Q: The target is a DUF1601 domain-containing protein from Coxiella burnetii: MGFNIFLIPIQCAIAKNVERLNPQGIANTLWTLATMNVRRRELEVQGLSDRLLDAVYYNAEQFNSQDIANTLWALAAMGMRWRELEEQGLSDRLLPRLKFF

The starting binder is an antibody Fv: VH: EVQLVQSGAEVKKPGESLKISCKASGYDFTLFRIGWVRQMPGKGLEWMGIIVIYNSDTRYSPSFQGQVTISADKSISTAYLQWSSLKASDTAMYYCARARISSYALAYWGQGTLVTVSS VL: DIQMTQSPSSLSASVGDRVTITCQASQDIFLYLNWYQQKPGKAPKLLIYDADSLQTGVPSRFSGSGSGTDFTLTISSLQPEDIATYYCQQGPPTSPSTFGQGTKVEIK

Computed backbone of the complex, before any changes:
């Protein structure tokens, strides 16, 4: 596991801003982390994965279909399994939004 | 306006059970964490634990693990702190508090519930 | 288990003084340090979250700084209504939280 020297500024930026992100911001943040190959464990060290999932849950009713798709893709790319989403209550929160779009 | 209204003061004997409540209003109860804080007479604040309402995930301070139960009832927007068998050392003020989004920072506090356990 | 040590345990200062309270964590807690004010007979009030972010409605004379293990709460000009006990709290989402032991602030 190599140390990414740029990860600390990214972690700080997420920690300072996660509460203020709108649905697009949350989805884009997750998508960007996934495309940069930031691993789930690297986010878990500072509790940021839990904070991002809380932000998804808080904003779920405001997500459009693109936000949902980007979020689900990013979570899967970072190794999140469907059963984990169910345990966090996110599947119940997100599935009704998919049906409406 | 966010409000947390706690149940009234309790006077109990050692060995009795107790469940105190924290009723939330003014926001979507499921979206925020609720923490519990003890303050013994003349002492500082002690973090007891926190519950994530939407998935019921609960974390306890090691000092309180197995000593109390934190729970919630989403249908009535109420969090609970519960003892199966009270001790005299449980005499304290107990606060519930709602965290900020995605955080352990406790932004809104109940008025406190004084629990007195005396033989 | 993360220990939080506040300094000093108490202090007295004059109105208008700059007051500094420090909090030291036993291990790196990133920026996850919060500050609370508690007046006698009242519930605590959040002042600062995540090391340096001011809670809504808190006067700007309060500020926080630090990261890692060393954190500071500063009152730039102490006011009579600032008589209280101040607590730090470490609170990363991934571990149990702890409070410091408190700092009692009085006016001379």
């Amino acid at each position: 596991m190599g140390f990414n020297i740029f990860l600390i500024p990214i972690q700080c930026a997420i920690a300072k801003n996660v509460e203020r992100l709108n649905p697009q911001g949350i989805a884009n943040t997750l998508w960007t982390l996934a495309t940069m190959n930031v691993r789930r464990r690297e986010l878990e060290v500072q509790g940021l994965s839990d904070r991002l999932l809380d932000a998804v849950y808080y904003n779920a009713e405001q997500f459009n279909s693109q936000d949902i798709a980007n979020t689900l893709w990013a979570l899967a790319a970072m190794g999140m399994r469907w059963r984990e989403l169910e345990e966090q209550g996110l599947s119940d929160r997100l599935l009704p939004r998919l049906k409406f779009f | 306006e966010v409000q947390l209204v706690q149940s009234g003061a309790e006077v109990k004997k050692p060995g009795e059970s107790l469940k105190i409540s924290c009723k939330a209003s003014g926001y979507d109860f499921t979206l925020f964490r609720i923490g519990w804080v003890r303050q013994m007479p003349g002492k500082g604040l002690e973090w007891m634990g926190i519950i994530v309402i939407y998935n019921s995930d609960t974390r306890y301070s090691p000092s309180f693990q197995g000593q109390v139960t934190i729970s919630a009832d989403k249908s009535i927007s109420t969090a609970y702190l519960q003892w199966s068998s009270l001790k005299a050392s449980d005499t304290a003020m107990y606060y519930c508090a709602r965290a900020r989004i995605s955080s352990y920072a406790l932004a809104y506090w109940g008025q406190g519930t004084l629990v007195t356990v005396s033989s | 288990d993360i220990q939080m040590t506040q300094s000093p345990s108490s202090l007295s200062a004059s109105v208008g003084d700059r007051v500094t309270i420090t909090c030291q964590a036993s291990q790196d807690i990133f920026l996850y340090l919060n500050w609370y004010q508690q007046k006698p007979g009242k519930a605590p009030k959040l002042l600062i979250y995540d090391a340096d972010s001011l809670q809504t409605g808190v006067p700007s004379r309060f500020s926080g700084s630090g990261s890692g293990t060393d954190f500071t709460l500063t009152i730039s000009s102490l006011q009579p209504e600032d008589i209280a006990t101040y607590y730090c709290q470490q609170g990363p989402p991934t571990s149990p939280s702890t409070f410091g032991q408190g700092t009692k602030v009085e006016i001379k």

Where do they meet?

A: On a largely helical surface bearing Lys16, Glu19, Arg51, Asp54, Tyr57 and Tyr58. Target residues have no prefix; H: and L: mark the binder's heavy and light chains, each numbered sequentially. All structures and outcomes here are computed predictions, with no binding measured.

Q: With H:S102N and L:D50K, is binding tightened or loosened?

A: Greatly loosened, by the look of the prediction, which finds no reliable pose. H:Ser102 originally hydrogen-bonds to Arg51, and L:Asp50 forms a salt bridge with it. Lysine could repel that arginine, though the two changes cannot be separated.

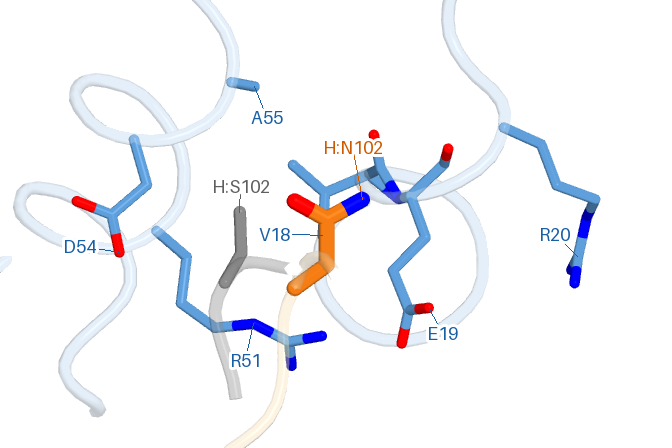
H:S102N overlaid on the earlier pose near Glu19, Arg51 and Asp54, with the old side chain gray, the new orange and target residues blue. Only one of the repeated predictions is pictured each time, with dashes for its possible hydrogen bonds; only those that persist from model to model count as bonds in the text.

Q: Can you tell me whether L:Y32I with L:Y49Q improves affinity?

A: No, predicted affinity drops sharply, and placement becomes uncertain. L:Tyr32 lies against Gln46 and Arg51 and hydrogen-bonds to the Gln46 backbone, while the framework's L:Tyr49 only grazes the target. Losing the former ring seems likelier to matter.

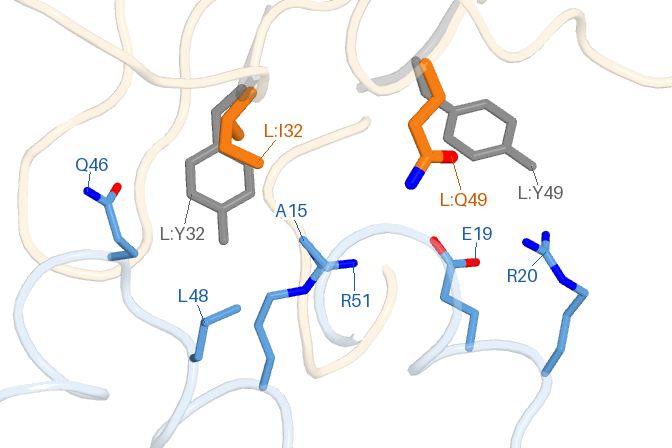
L:Y32I and L:Y49Q overlaid on the earlier pose near Glu19, Gln46 and Arg51.

Q: Do H:Y54R and L:P93V strengthen binding?

A: Yes, they strengthen modelled binding, and this candidate becomes the running best. In CDR-H2, arginine replaces tyrosine's hydrogen bond to Asp54 with a salt bridge, stays against Tyr57 and hydrogen-bonds to Gln88. L:Val93 meets Gln46, whereas proline made little contact. Charge pairing plausibly helps, but valine may contribute.

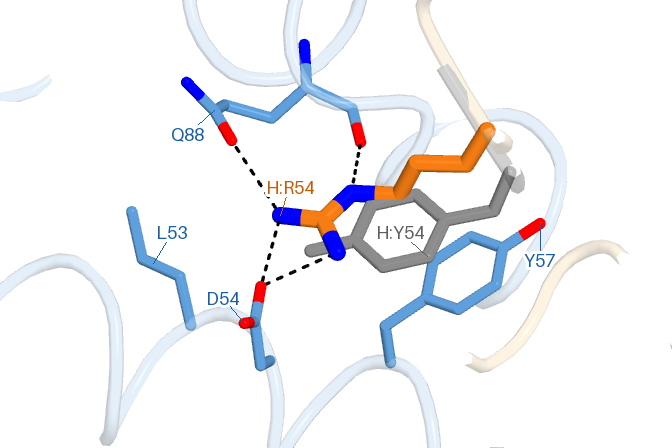
H:Y54R with Asp54, Tyr57 and Gln88.

Q: Compare L:S53W with the running best: which binds more tightly?

A: The running best, by a wide predicted margin. L:Ser53 just brushes Lys16, and tryptophan leaves no dependable pose. Its large ring may be too bulky for this charged edge.

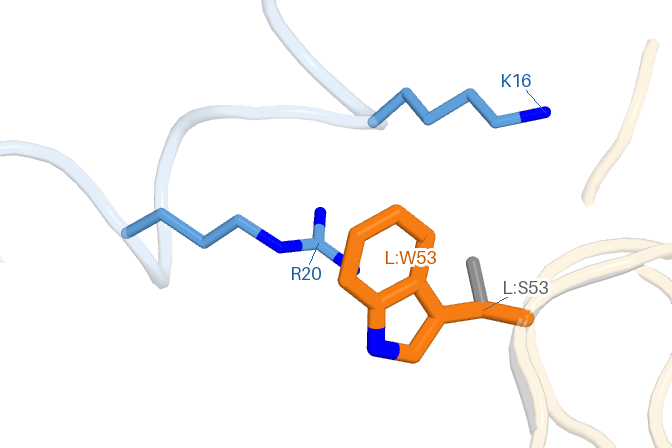
L:S53W overlaid on the earlier pose near Lys16 and Arg20.

Q: What is the impact of H:L31F and L:L31I on binding strength?

A: Computed strength increases, and both are kept. H:Phe31 retains leucine's contacts with Tyr57 and Tyr58 and also reaches Arg93, suggesting that a broad ring suits this patch. Neighbouring H:Thr30 gains a hydrogen bond to Tyr57. L:Ile31 holds on to Lys16 but loses Cys12; its own contribution is unclear.

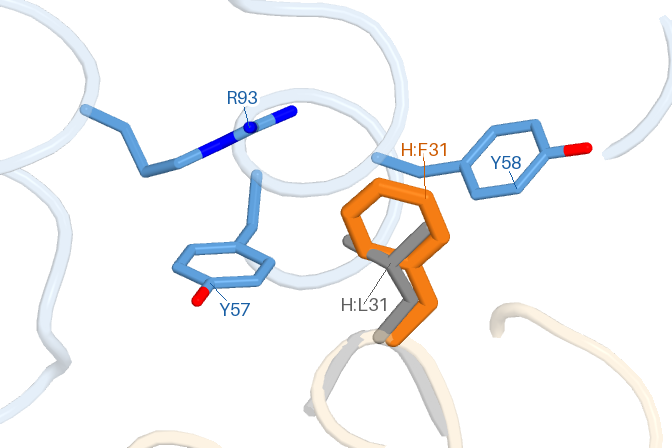
H:L31F with Tyr57, Tyr58 and Arg93.

Q: Would H:F32W with H:R33W bind any differently from the running best?

A: Yes, far more weakly in the prediction, with no settled pose. H:Phe32 rests on Tyr58, and H:Arg33 pairs with Asp50 and Asp54. Two tryptophans remove that charge and may crowd CDR-H1.

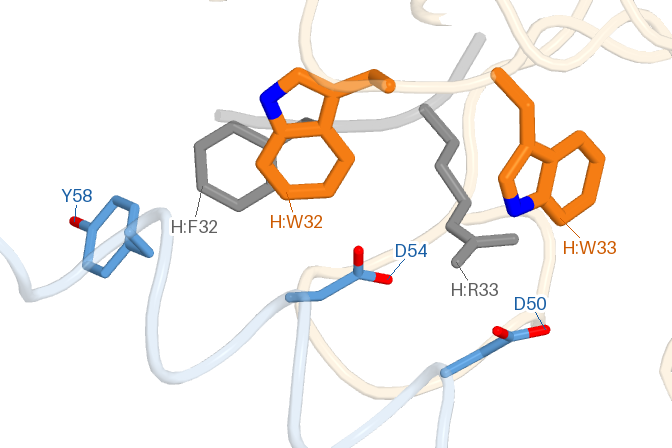
H:F32W and H:R33W with Asp50, Asp54 and Tyr58.

Q: With H:R100Y and L:Y32F, is binding tightened or loosened?

A: Much loosened, judging by the model, which cannot place the antibody reliably. The changes remove the charge that H:Arg100 pairs with Glu19 and the hydroxyl that L:Tyr32 can offer the Gln46 backbone. Either loss could be responsible.

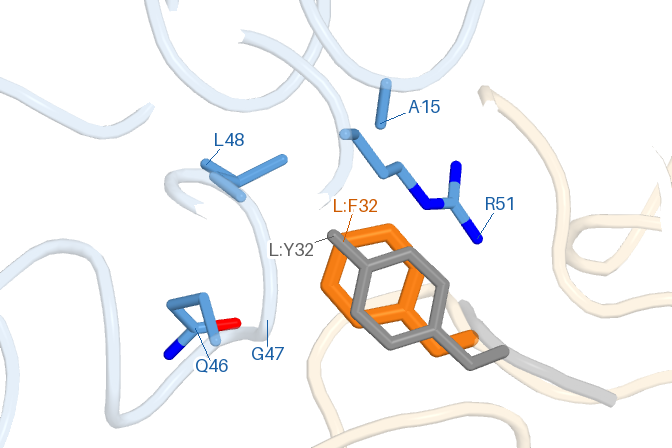
L:Y32F with Ala15, Gln46 and Arg51.

Q: Does affinity improve with H:F31Y and H:R54F?

A: No, expected affinity falls steeply, and no convincing pose emerges. Phenylalanine cannot reproduce H:Arg54's salt bridge to Asp54 or side-chain hydrogen bonding to Gln88. That seems costlier than adding a hydroxyl to H:Phe31 beside Tyr57 and Tyr58, but neither is tested alone.

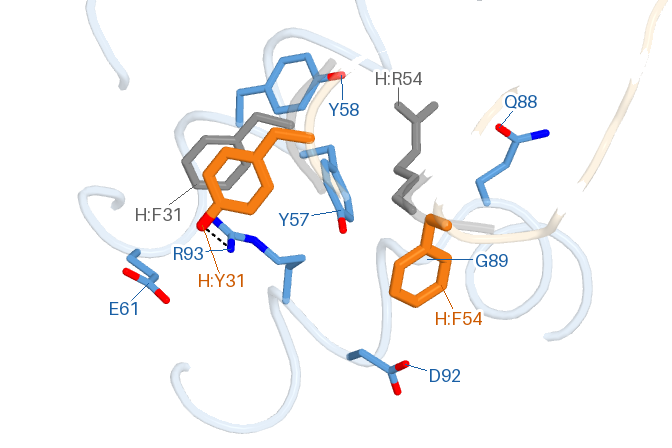
H:R54F and H:F31Y with Tyr57, Tyr58, Gln88 and Arg93.

Q: Does L:I31V strengthen binding?

A: No, predicted binding gets weaker. Valine, one carbon smaller, still touches Lys16. Elsewhere, H:Arg33 loses its salt bridge to Asp50 while CDR-H3 gains hydrogen bonds, so the contacts do not clearly explain the decline.

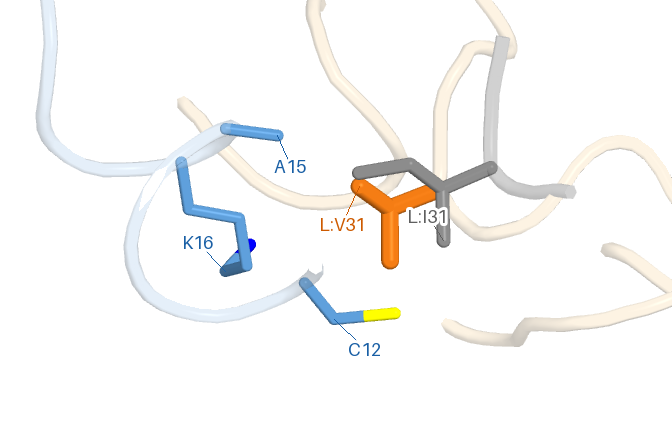
L:I31V with Cys12, Ala15 and Lys16.

Q: Which binds more tightly, H:S102R or the running best?

A: The running best is predicted to, by far. H:Ser102 sits against Arg51 and hydrogen-bonds to it, whereas arginine leaves the pose unresolved. Putting two positive side chains together is a plausible cause.

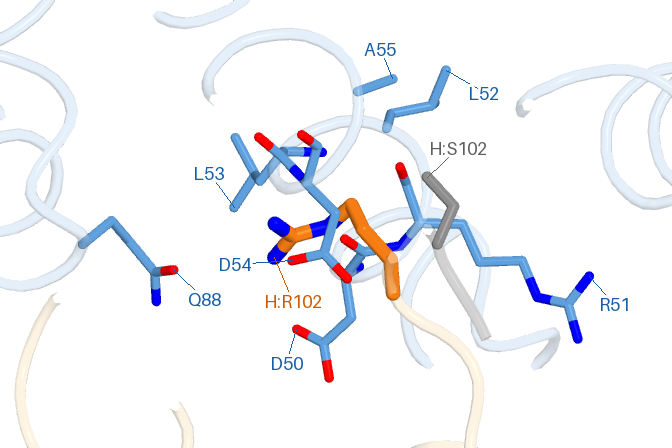
H:S102R overlaid on the earlier pose near Asp50, Arg51 and Asp54.

Q: How do L:I31V and L:Y49V affect binding strength?

A: Modelled strength decreases greatly, with no trustworthy pose. Trimming L:Ile31 beside Lys16 is already unfavorable alone. The larger drop suggests that L:Tyr49 matters despite scarcely reaching Glu19 and Arg20, perhaps by supporting nearby loops.

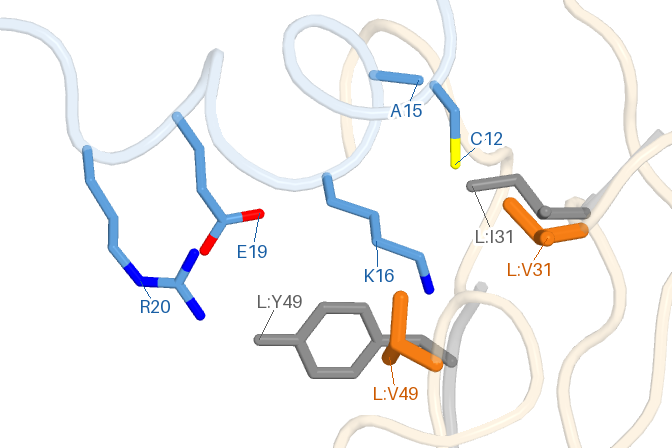
L:I31V and L:Y49V overlaid on the earlier pose near Lys16, Glu19 and Arg20.

Q: Would H:S103Q leave the antibody binding any differently?

A: Yes, more strongly according to the prediction, so it is carried forward. Serine only skims Arg51 and Asp54, while glutamine lies along Arg51 and hydrogen-bonds to Glu19. Its longer polar reach apparently outweighs the loss of contacts from H:Arg33 to Asp50 and H:Ile101 to Glu19. L:Ser53 also gains a hydrogen bond to Lys16.

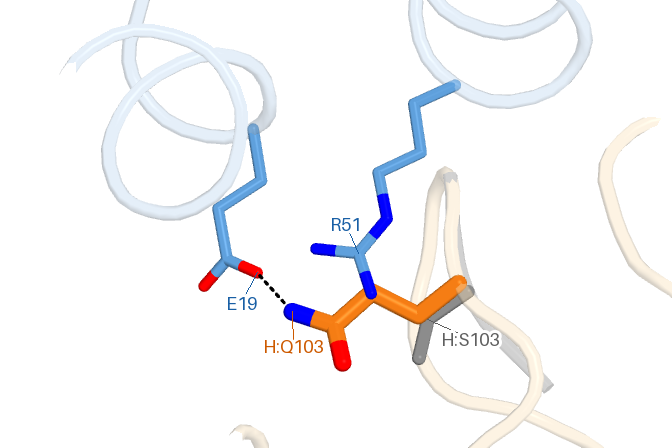
H:S103Q with Glu19 and Arg51.

Q: Do H:F31D and H:Y104V tighten or loosen binding?

A: They loosen it considerably, as modelled. H:Asp31 forms a salt bridge with Arg93 and keeps Tyr58, but gives up Tyr57. H:Tyr104 touches and hydrogen-bonds to Asp50, whereas valine finds no lasting partner. New charge pairs, including H:Asp28 with Arg93, seemingly cannot make up for the two rings.

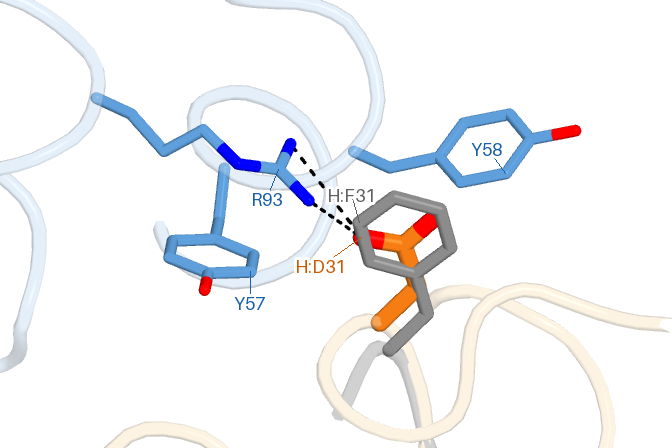
H:F31D with Tyr57, Tyr58 and Arg93.

Q: Can you say whether H:R33V with L:D50Y improves affinity?

A: No, computed affinity drops a long way, and the pose is in doubt. Two salt bridges are removed, H:Arg33 to Asp54 and L:Asp50 to Arg51. Neutral replacements probably match this charged surface poorly.

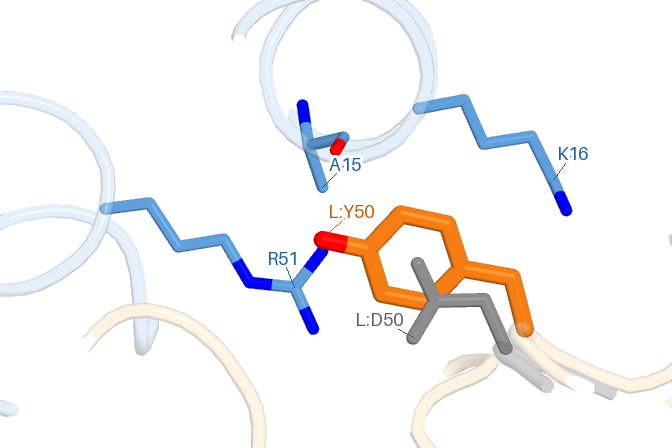
L:D50Y overlaid on the earlier pose near Ala15, Lys16 and Arg51.

Q: Do H:T30N and L:F30M strengthen binding?

A: No, predicted binding stays about the same, and neither is kept. H:Asn30 loses threonine's hydrogen bond to Tyr57. L:Met30 touches Gln46 in place of Gln11 and Cys12, while L:Tyr32 gains a hydrogen bond to Gln11. Gains and losses may cancel.

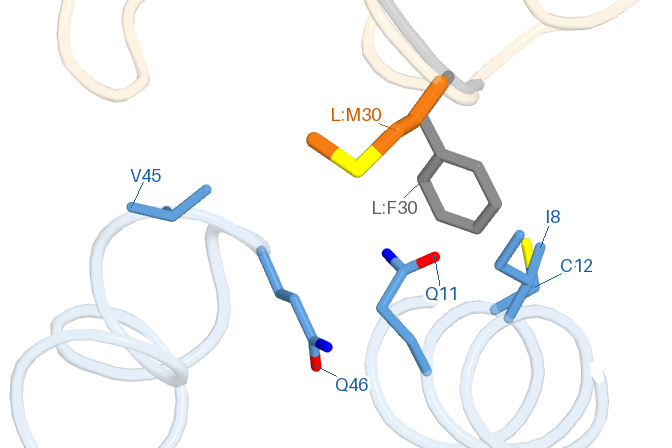
L:F30M with Gln11, Cys12 and Gln46.

Q: Compare H:S102F plus L:S53D with the running best: which binds more tightly?

A: The candidate does in the prediction, and both changes stay. H:Ser102 by now makes only glancing contact, whereas phenylalanine nestles among Val18, Glu19, Arg51, Asp54, Ala55 and Tyr58. L:Asp53 turns a hydrogen bond with Lys16 into a salt bridge. Fuller packing and charge pairing could both contribute.

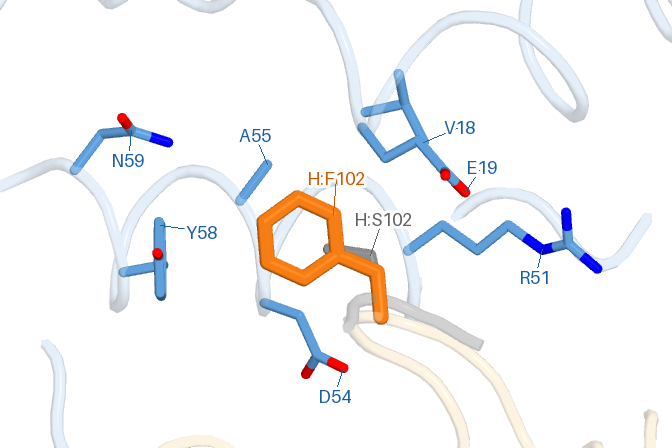
H:S102F with Val18, Glu19, Arg51, Ala55 and Tyr58.

Q: Which design is best overall?

A: The one carrying H:L31F, H:Y54R, H:S102F, H:S103Q, L:L31I, L:S53D and L:P93V. It has a confidently modelled interface and is predicted to bind far better than the start: VH: EVQLVQSGAEVKKPGESLKISCKASGYDFTFFRIGWVRQMPGKGLEWMGIIVIRNSDTRYSPSFQGQVTISADKSISTAYLQWSSLKASDTAMYYCARARIFQYALAYWGQGTLVTVSS VL: DIQMTQSPSSLSASVGDRVTITCQASQDIFIYLNWYQQKPGKAPKLLIYDADDLQTGVPSRFSGSGSGTDFTLTISSLQPEDIATYYCQQGPVTSPSTFGQGTKVEIK

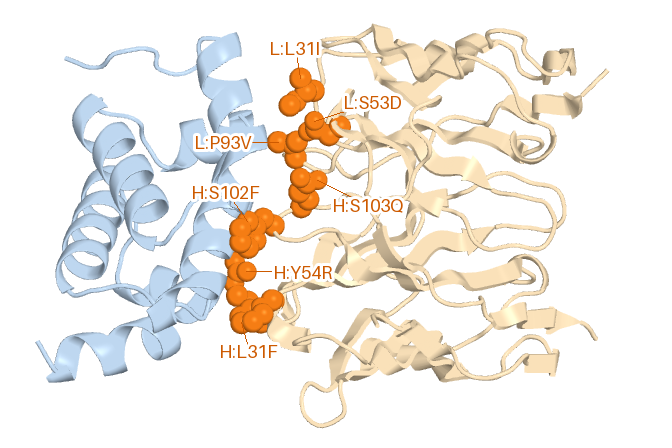
The final complex, with the target pale blue, the binder pale orange and changed side chains as orange spheres.

Q: What does this target want from a binder?

A: The predictions favor complementary charges: H:Arg33 and H:Arg54 at Asp54, H:Arg100 at Glu19, L:Asp50 at Arg51, and L:Asp52 and L:Asp53 at Lys16. They also favor aromatic packing, with H:Phe31 on Tyr57 and Tyr58 and H:Phe102 between Val18 and Ala55, plus hydrogen-bonding rings, L:Tyr32 at Gln46 and H:Tyr104 at Asp50. Much of this rests on contacts and paired changes; single changes support glutamine over serine at H:103 and isoleucine over valine at L:31.

They argue against removing those salt bridges, replacing interface rings or L:Tyr49 with smaller side chains, and placing arginine at H:102 or tryptophan at L:53.